Substitutions in an antibody Fv modelled against a T9SS type A sorting domain-containing protein

The target is a T9SS type A sorting domain-containing protein from a Saprospiraceae bacterium, possibly a single domain of it.

Target sequence: MISFNSHQNFIKIEIFPNPAKENFVINVLDYNAEKMHLELFNLTGKRILIQRLFEGSNGIELGSVSSGVFVVKIFEQGRLVKSEKLIRL

Starting Fv, with heavy chain (HC) and light chain (LC) each numbered sequentially: VH: EVQLQQSGPELVKPGASVKISCKASGYTFAVNFMNWVKQSHGKSLEWIGDISTMPDYASYNQKFKARATLTVDKSSSTAYMELRSLTSEDSAVYYCVKDQTYSIDGGISVVWGTGTTVTVSS VL: DIVMTQSPASLAVSLGQRATISCRASKSVYEFDINFLHWYQQKPGQPPKLLIYLASKLQSGVPVRFSGSGSGTDFTLNIHPVEEEDVATYYCQHHLFDHSTFGSGTKLEIK

This is the structural model for those sequences.
Amino acid sequence: MISFNSHQNFIKIEIFPNPAKENFVINVLDYNAEKMHLELFNLTGKRILIQRLFEGSNGIELGSVSSGVFVVKIFEQGRLVKSEKLIRL
Amino acid sequence: EVQLQQSGPELVKPGASVKISCKASGYTFAVNFMNWVKQSHGKSLEWIGDISTMPDYASYNQKFKARATLTVDKSSSTAYMELRSLTSEDSAVYYCVKDQTYSIDGGISVVWGTGTTVTVSS
Amino acid sequence: DIVMTQSPASLAVSLGQRATISCRASKSVYEFDINFLHWYQQKPGQPPKLLIYLASKLQSGVPVRFSGSGSGTDFTLNIHPVEEEDVATYYCQHHLFDHSTFGSGTKLEIK
């Protein structure tokens, strides 16, 4: 079975807590992660913040973000690798 | 209100090291980036590097990479910049700068520290 | 590395006139459909103060007589009308993640 990119390029990403209050964590597991960033979108599809991510636990500050429902999109070198709903209290 | 209070002025000899502190208040220190900027006489600004407070990871301007070390102490909400092998060209004001996210609609969260003057004199 | 070139190095204008400051990047700062270019004001003895972020967005608390424009490599800060408190040095900055570069500054004086 050929899996030359599947297990070495799979990035395990955990996003918690959800719901979140003043901050949340994006935990990037798998050591081959390269140049990653997150983008946070509101329900109208408007991008409201961008932040660089590293391997390990990344803290994301939501101090300026109002309560509501958002979409977290995580990219590796411009490719979308995870999309998840986030509830901000 | 976010505030960044830096340590006081330093007078040092060539070849010595300096370690500047930057104490943060008014926000959750453990979830942002702290940048360091040098301002030389004649007003030029140079980025030294930044450090993420979560995770603890530092990036450096190549010009400073061999001589600078950025650290954080989360328990005291304090960031540090150490600069080694000082020369007279290192005489400058050094700033810490909180820069965490790019907000498209709410403004950018950027706060500058009070500045630390370093004078390198033989 | 991106080099930020500002012009002019100094500028003297009469009160009420327009001041125009230029910043040119050696490489495009447009990424993710955003121009990662900021403008700062610095008065003597003070740290820089953010005026304009992401090329054209006015920072909270900054008067509307400041405006920014441009895209890609060529950017402009405008001050109109110029007031006495605008005497300062102005810097452009490119900053995205671990890349940060400042322009050399433009000193604004009142005639």

All structures and changes in binding described here are predictions, not measurements.

Round 1. HC T28K, D50W and Y102E with LC F97H are computed to be highly unfavorable, and the starting design is kept. Originally, HC D50 in CDR-H2 forms a salt bridge with target R52, HC Y102 in CDR-H3 pairs backbones with target I50, and LC F97 in CDR-L3 rests against target H37, I50, Q51 and R52. HC T28 is peripheral. The variant cannot be placed reliably; losing both a complementary charge and hydrophobic surface may contribute.

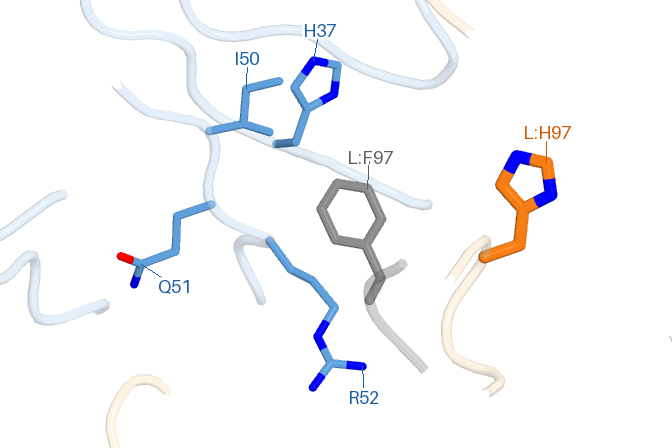
LC F97H overlaid on the earlier pose, with the old side chain in gray, the new in orange, and target H37, I50, Q51 and R52 in blue. In every panel, a dashed line is a polar contact in that particular model; the text follows the consensus of the predictions, so the two can differ.

Round 2. With HC S103G, HC D105F and LC F97R, the Fv ranks far worse than the start and is dropped. In CDR-H3, HC S103 only grazes target I48, while HC D105 pairs with target K46. No dependable pose emerges. Phenylalanine cannot keep that salt bridge, and arginine at LC 97 would put a positive charge beside target R52.

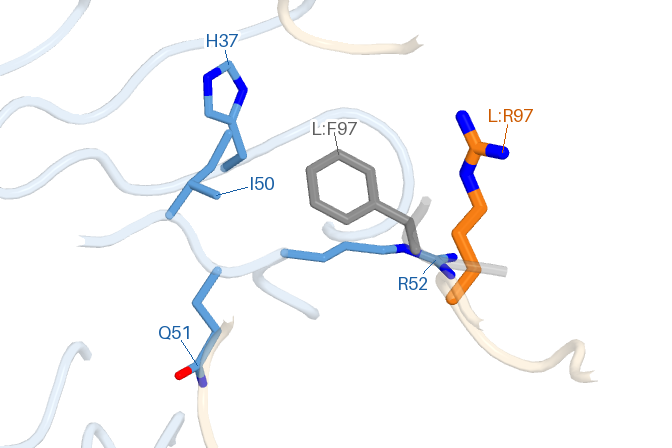
LC F97R with target H37, I50, Q51 and R52.

Round 3. HC V31R, HC K98N and LC D33E make binding much less likely, by the model, and are not retained. HC V31 in CDR-H1 lies against target N23, G59 and E61, HC K98 in CDR-H3 forms a salt bridge with target E61, and LC D33 in CDR-L1 brushes target R47. The new arginine might in principle replace the lost charge, but the complex is too uncertain to read.

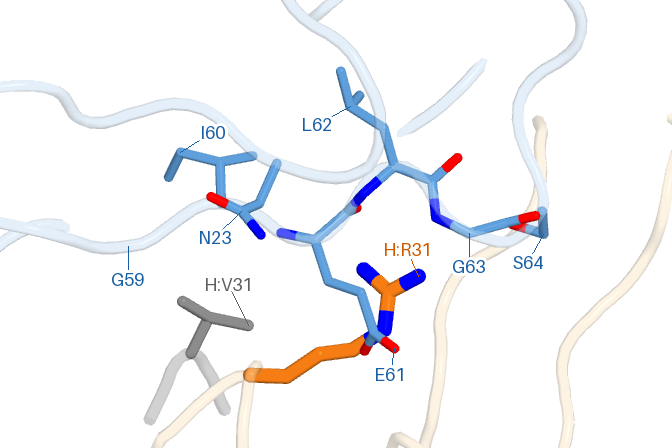
HC V31R overlaid on the earlier pose, with target N23, G59, I60 and E61.

Round 4. HC T28S, D50S and I104K leave predicted affinity about the same, so the start remains the best design so far. HC 28 stays marginal, and HC S50 gives up the salt bridge to target R52. In CDR-H3, HC K104 loses isoleucine's packing on target R47 and I48 and its backbone bond to the latter. HC S103 gains hydrogen bonds to the backbone of both residues, which may compensate.

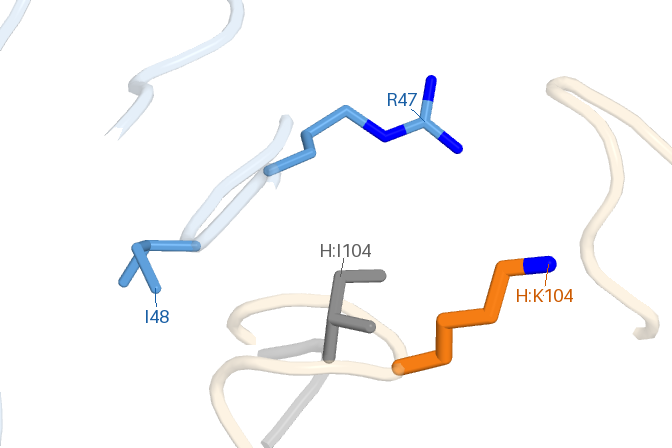
HC I104K with target R47 and I48.

Round 5. LC D98V alone is expected to reduce affinity sharply and is discarded. This CDR-L3 aspartate makes only slight contact with target R52, yet the valine variant has no trustworthy pose. Direct contacts do not explain so large an effect; the acid may offset the arginine's charge or support the loop's shape.

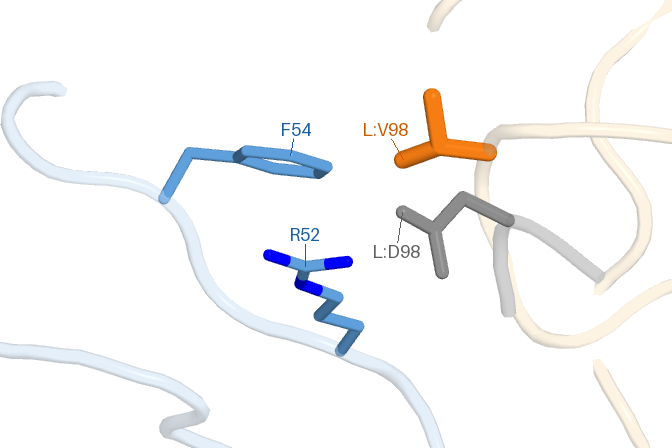
LC D98V with target R52 and F54.

Round 6. The combination of HC V31N, F33W, Q100K and D105R ranks far below the start and is set aside. HC F33 in CDR-H1 normally covers target Q51, R52 and F54, and HC Q100 in CDR-H3 hydrogen-bonds to target E61. Arginine at HC 105 would turn the attraction to target K46 into repulsion, but without a reliable pose no single substitution can be blamed.

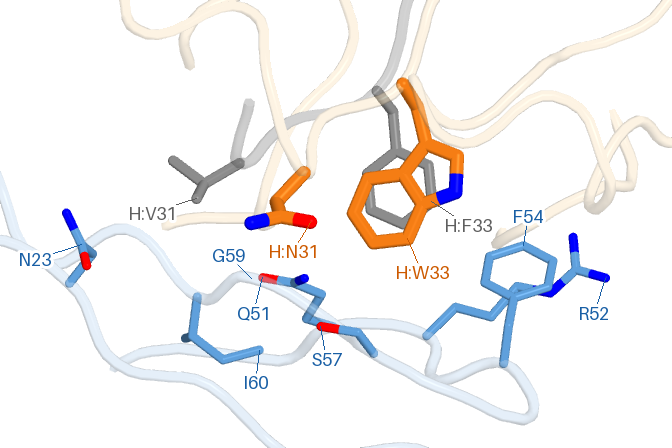
HC F33W and V31N with target N23, Q51, R52, F54 and G59.

Round 7. HC Y27F, HC Q100R and LC F97S are computed to be unfavorable, and the start stands. HC 27 in CDR-H1 skims target E61 either way. HC R100 loses glutamine's hydrogen bond to target E61 and forms no lasting salt bridge in its place. LC S97 retains only target R52 from the patch that phenylalanine covered. LC I34 picks up target I50, apparently too little to make up the losses.

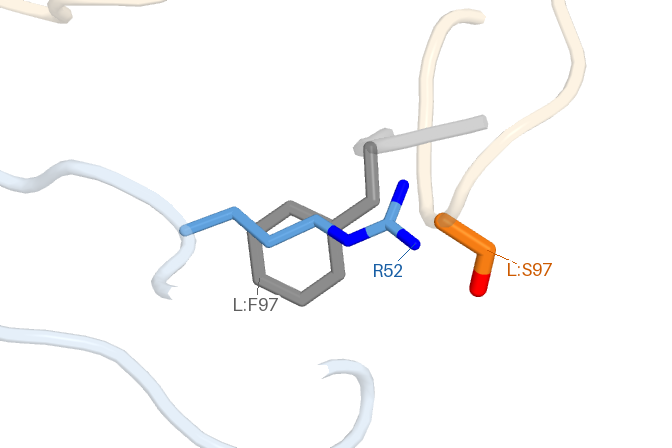
LC F97S with target R52, the old binder overlaid on the new pose.

Round 8. HC Y57W is much less likely to bind, by the model, and is not kept. The CDR-H2 tyrosine lies against target F54, whereas the tryptophan variant cannot be positioned with confidence. The fused ring may be too bulky beside this target loop.

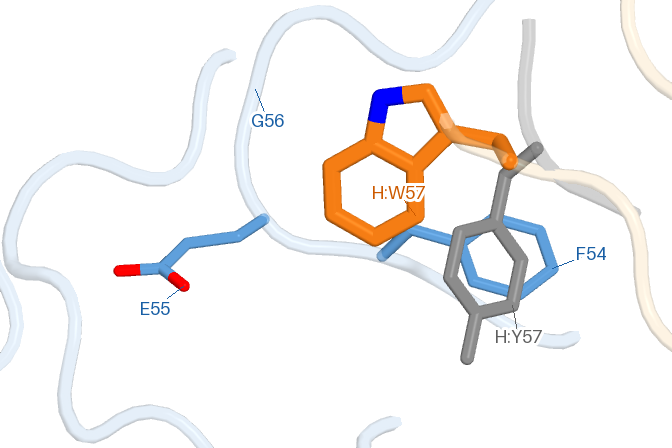
HC Y57W overlaid on the earlier pose, with target F54, E55 and G56.

Round 9. HC Y57H is expected to enhance affinity and becomes the best design so far. Histidine preserves the contact with target F54, and HC N32 in CDR-H1 gains a hydrogen bond to target E61. Contacts of HC M54 with target V25 and LC I34 with target R47 are lost. The smaller, more polar ring may let the heavy chain settle more comfortably.

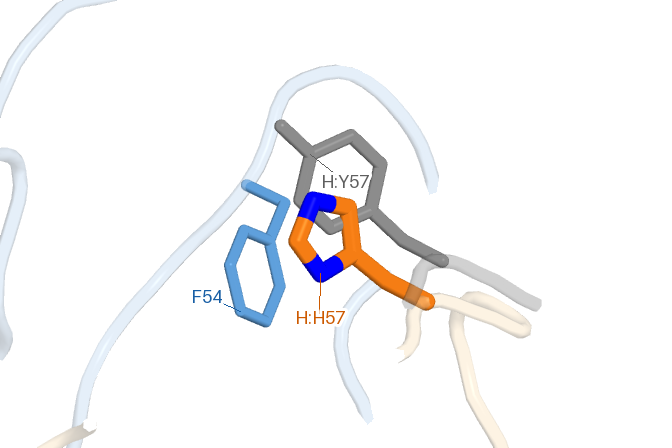
HC Y57H with target F54.

Round 10. HC F33I, H57F, Q100D and S103L are computed to be strongly unfavorable relative to the round 9 design, which is retained. They remove the aromatic ring over target Q51, R52 and F54, enlarge the ring at HC 57, and place an acid near target E61. They also add bulk at HC 103, whose backbone now bonds to target I48. Any of these could matter, as the pose is unresolved.

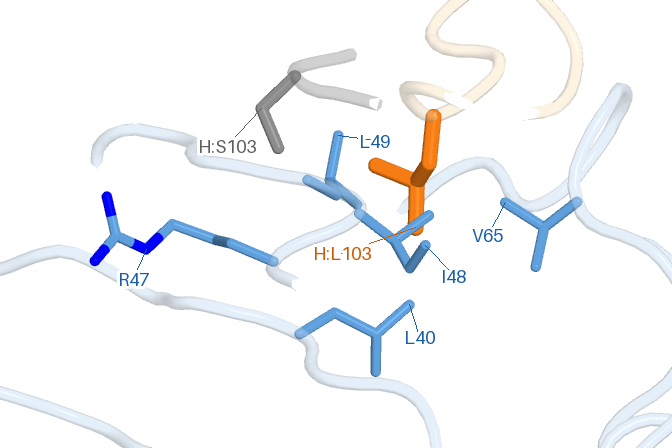
HC S103L overlaid on the earlier pose, with target L40, R47, I48, L49 and V65.

Round 11. HC F33W, D105L and V110P with LC I34Y rank better, and all are carried forward. HC W33 covers target Q51, R52 and F54, as phenylalanine did. HC D105 had only faint contact with target K46 and I48 in the round 9 design, and leucine now packs against target I48, a natural hydrophobic partner. HC P110 in CDR-H3 makes no steady contact, and LC Y34 in CDR-L1 just reaches target R47. LC F32 adds target E39 and R47 to its packing, and HC M54 regains target V25. The credit cannot be divided, but F33W, also present in round 6, is evidently acceptable here.

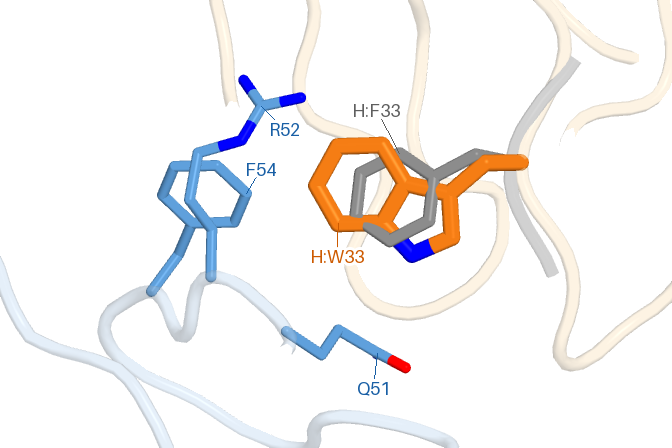
HC F33W with target Q51, R52 and F54.

Round 12. The reversion HC H57Y is expected to reduce affinity greatly, so the round 11 design stays. Tyrosine still meets target F54, but HC M54 loses target V25 and LC F97 loses a backbone hydrogen bond to target R52. The larger ring may shift neighboring loops. As in round 9, histidine is preferred.

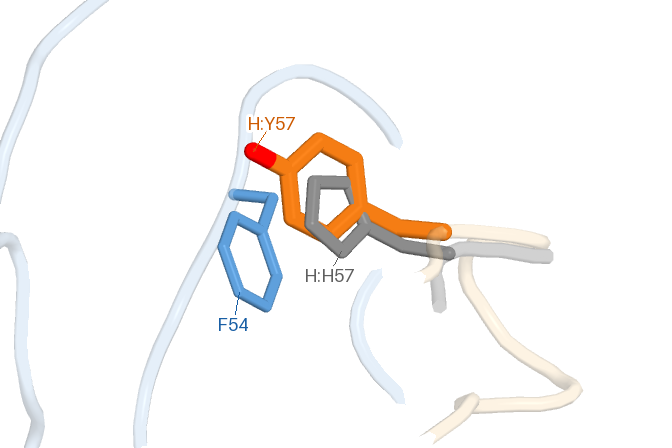
HC H57Y with target F54.

Round 13. HC N32H and D50N with LC F32S and F97Y rank far worse and are dropped. HC H32 keeps the hydrogen bond to target E61, and LC Y97 keeps its packing but not its backbone bond to target R52. That arginine also loses its salt bridge with HC 50 and a hydrogen bond from HC S59. In CDR-L1, LC S32 hydrogen-bonds to target E39 but leaves target H37 and I50. Since round 4 tolerates losing the salt bridge, the accumulated losses are a likelier cause than that alone.

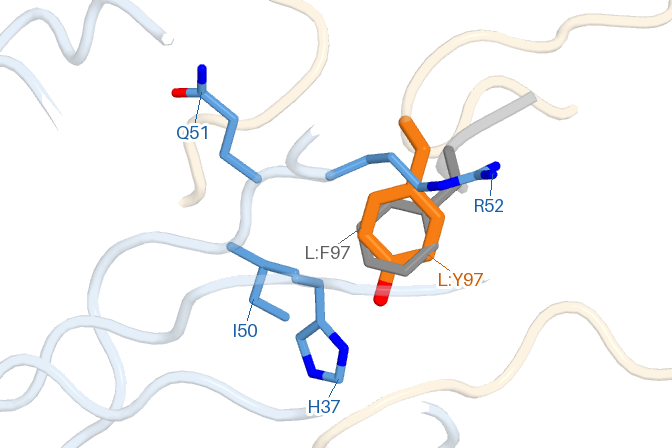
LC F97Y with target H37, I50, Q51 and R52.

Round 14. HC G106N is computed to be roughly neutral and is not adopted. The CDR-H3 glycine barely reaches target S64, whereas asparagine hydrogen-bonds to the backbone of target I48, and HC L105 gains target L49 and I50. HC I104 loses its own backbone bond to target I48, suggesting an exchange with little net benefit.

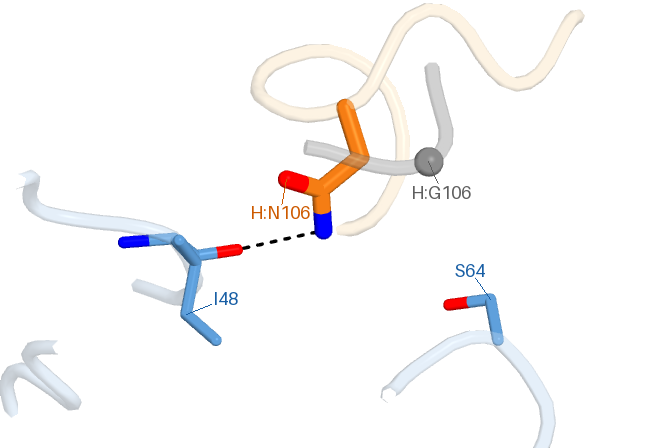
HC G106N with target I48 and S64.

Round 15. HC T28N, HC V31F and LC F32Y make binding more likely, by the model, and give a new best design so far. HC N28 remains peripheral. HC F31 extends valine's contacts with target N23 and G59 to the hydrophobic V25 and I60. LC Y32 keeps phenylalanine's contacts with target H37, E39, R47 and I50, a partly polar patch that should accommodate a hydroxyl. HC Y102 regains its backbone bond to target I50, while HC M54 loses target V25 and HC K98 loses its salt bridge to target E61. Broader packing at HC 31 is a plausible contributor, though it is not tested alone.

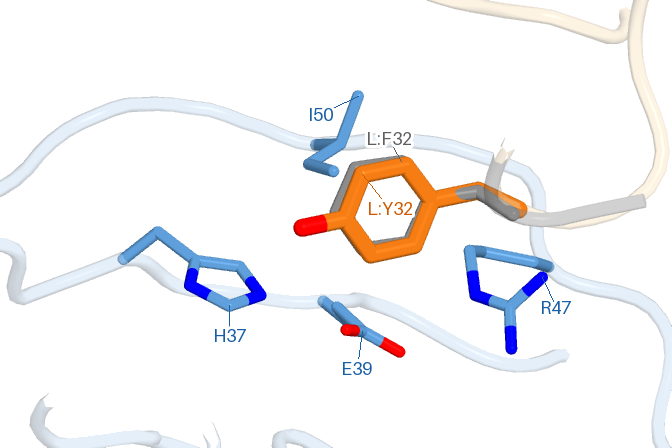
LC F32Y with target H37, E39, R47 and I50.

Round 16. HC F31W, S52I and T101I with LC Y32Q are predicted to lower affinity substantially, and the round 15 design is kept. HC W31 reaches further, to target F24 and E61, but HC I52 in CDR-H2 loses serine's slight contact with target F54. HC I101 in CDR-H3 loses threonine's packing on target L49 and Q51, and the backbone bond from HC Y102 to target I50 disappears. LC Q32 keeps only its backbone bond to target R47. These losses probably outweigh any gain from tryptophan.

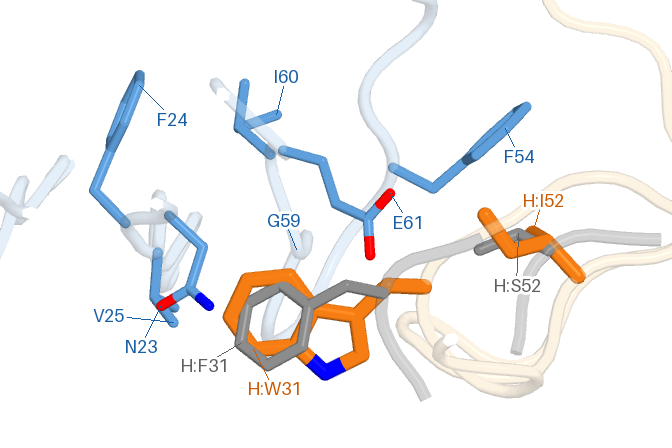
HC F31W and S52I with target N23, F24, V25, F54, G59, I60 and E61.

Round 17. HC I104Y ranks about level with the best design so far and is not adopted. Isoleucine lies on target R47 and I48, with a backbone bond to the latter. Tyrosine instead packs against target L49, S64 and V65 and hydrogen-bonds to the backbone of target S64, while HC Y102 loses its bond to target I50. New side-chain contacts appear to balance the lost backbone pairing.

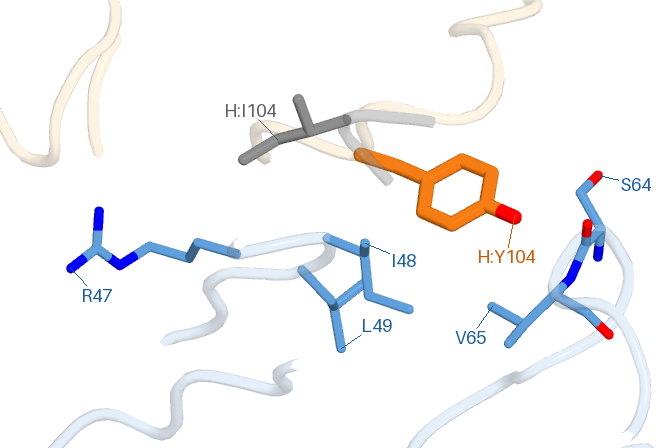
HC I104Y with target R47, I48, L49, S64 and V65.

The best design overall is that of round 15, carrying HC T28N, V31F, F33W, Y57H, D105L and V110P with LC F32Y and I34Y. It ranks far better than the start, and its interface is predicted with confidence.

Final sequence: VH: EVQLQQSGPELVKPGASVKISCKASGYNFAFNWMNWVKQSHGKSLEWIGDISTMPDHASYNQKFKARATLTVDKSSSTAYMELRSLTSEDSAVYYCVKDQTYSILGGISPVWGTGTTVTVSS VL: DIVMTQSPASLAVSLGQRATISCRASKSVYEYDYNFLHWYQQKPGQPPKLLIYLASKLQSGVPVRFSGSGSGTDFTLNIHPVEEEDVATYYCQHHLFDHSTFGSGTKLEIK

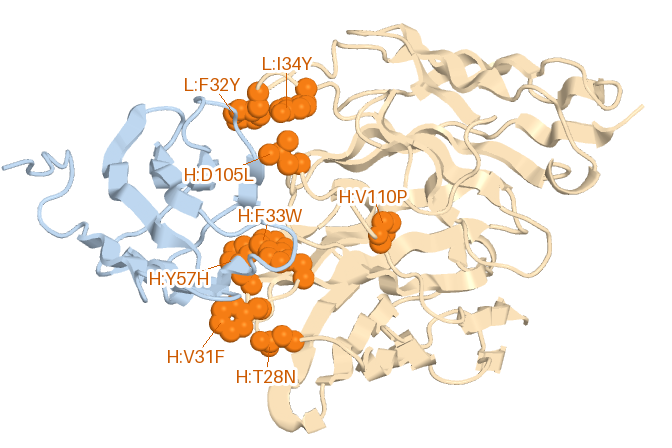
The final complex, with the target in pale blue, the binder in pale orange and the side chains that differ from the start as orange spheres.

The predictions favor aromatic cover of the target's strands: phenylalanine at HC 31 over target N23, V25, G59 and I60, tryptophan at HC 33 over target Q51, R52 and F54, and tyrosine or phenylalanine at LC 32 with phenylalanine at LC 97 around target H37 and I50. Most of these preferences come from combined substitutions. The clearest single preference is histidine at HC 57 against target F54.

Backbone pairing also carries the modelled interface, joining HC M54 to target G59 and HC Y102 and I104 to target I50 and I48. HC T101 and L105 pack alongside, and the side chain at HC 104 tolerates variation. The target's charged residues are met by polar or acidic partners: target R52 by HC D50 and S59, target R47 by LC D33, and target E61 by HC N32.

The predictions argue against tyrosine or tryptophan at HC 57 and against exchanging LC D98 for valine, despite how little that aspartate contacts the target. Less conclusively, they disfavor small or polar replacements for the rings at LC 32 and 97, and charges that match nearby target residues. Added contacts that displace existing backbone bonds bring no computed gain.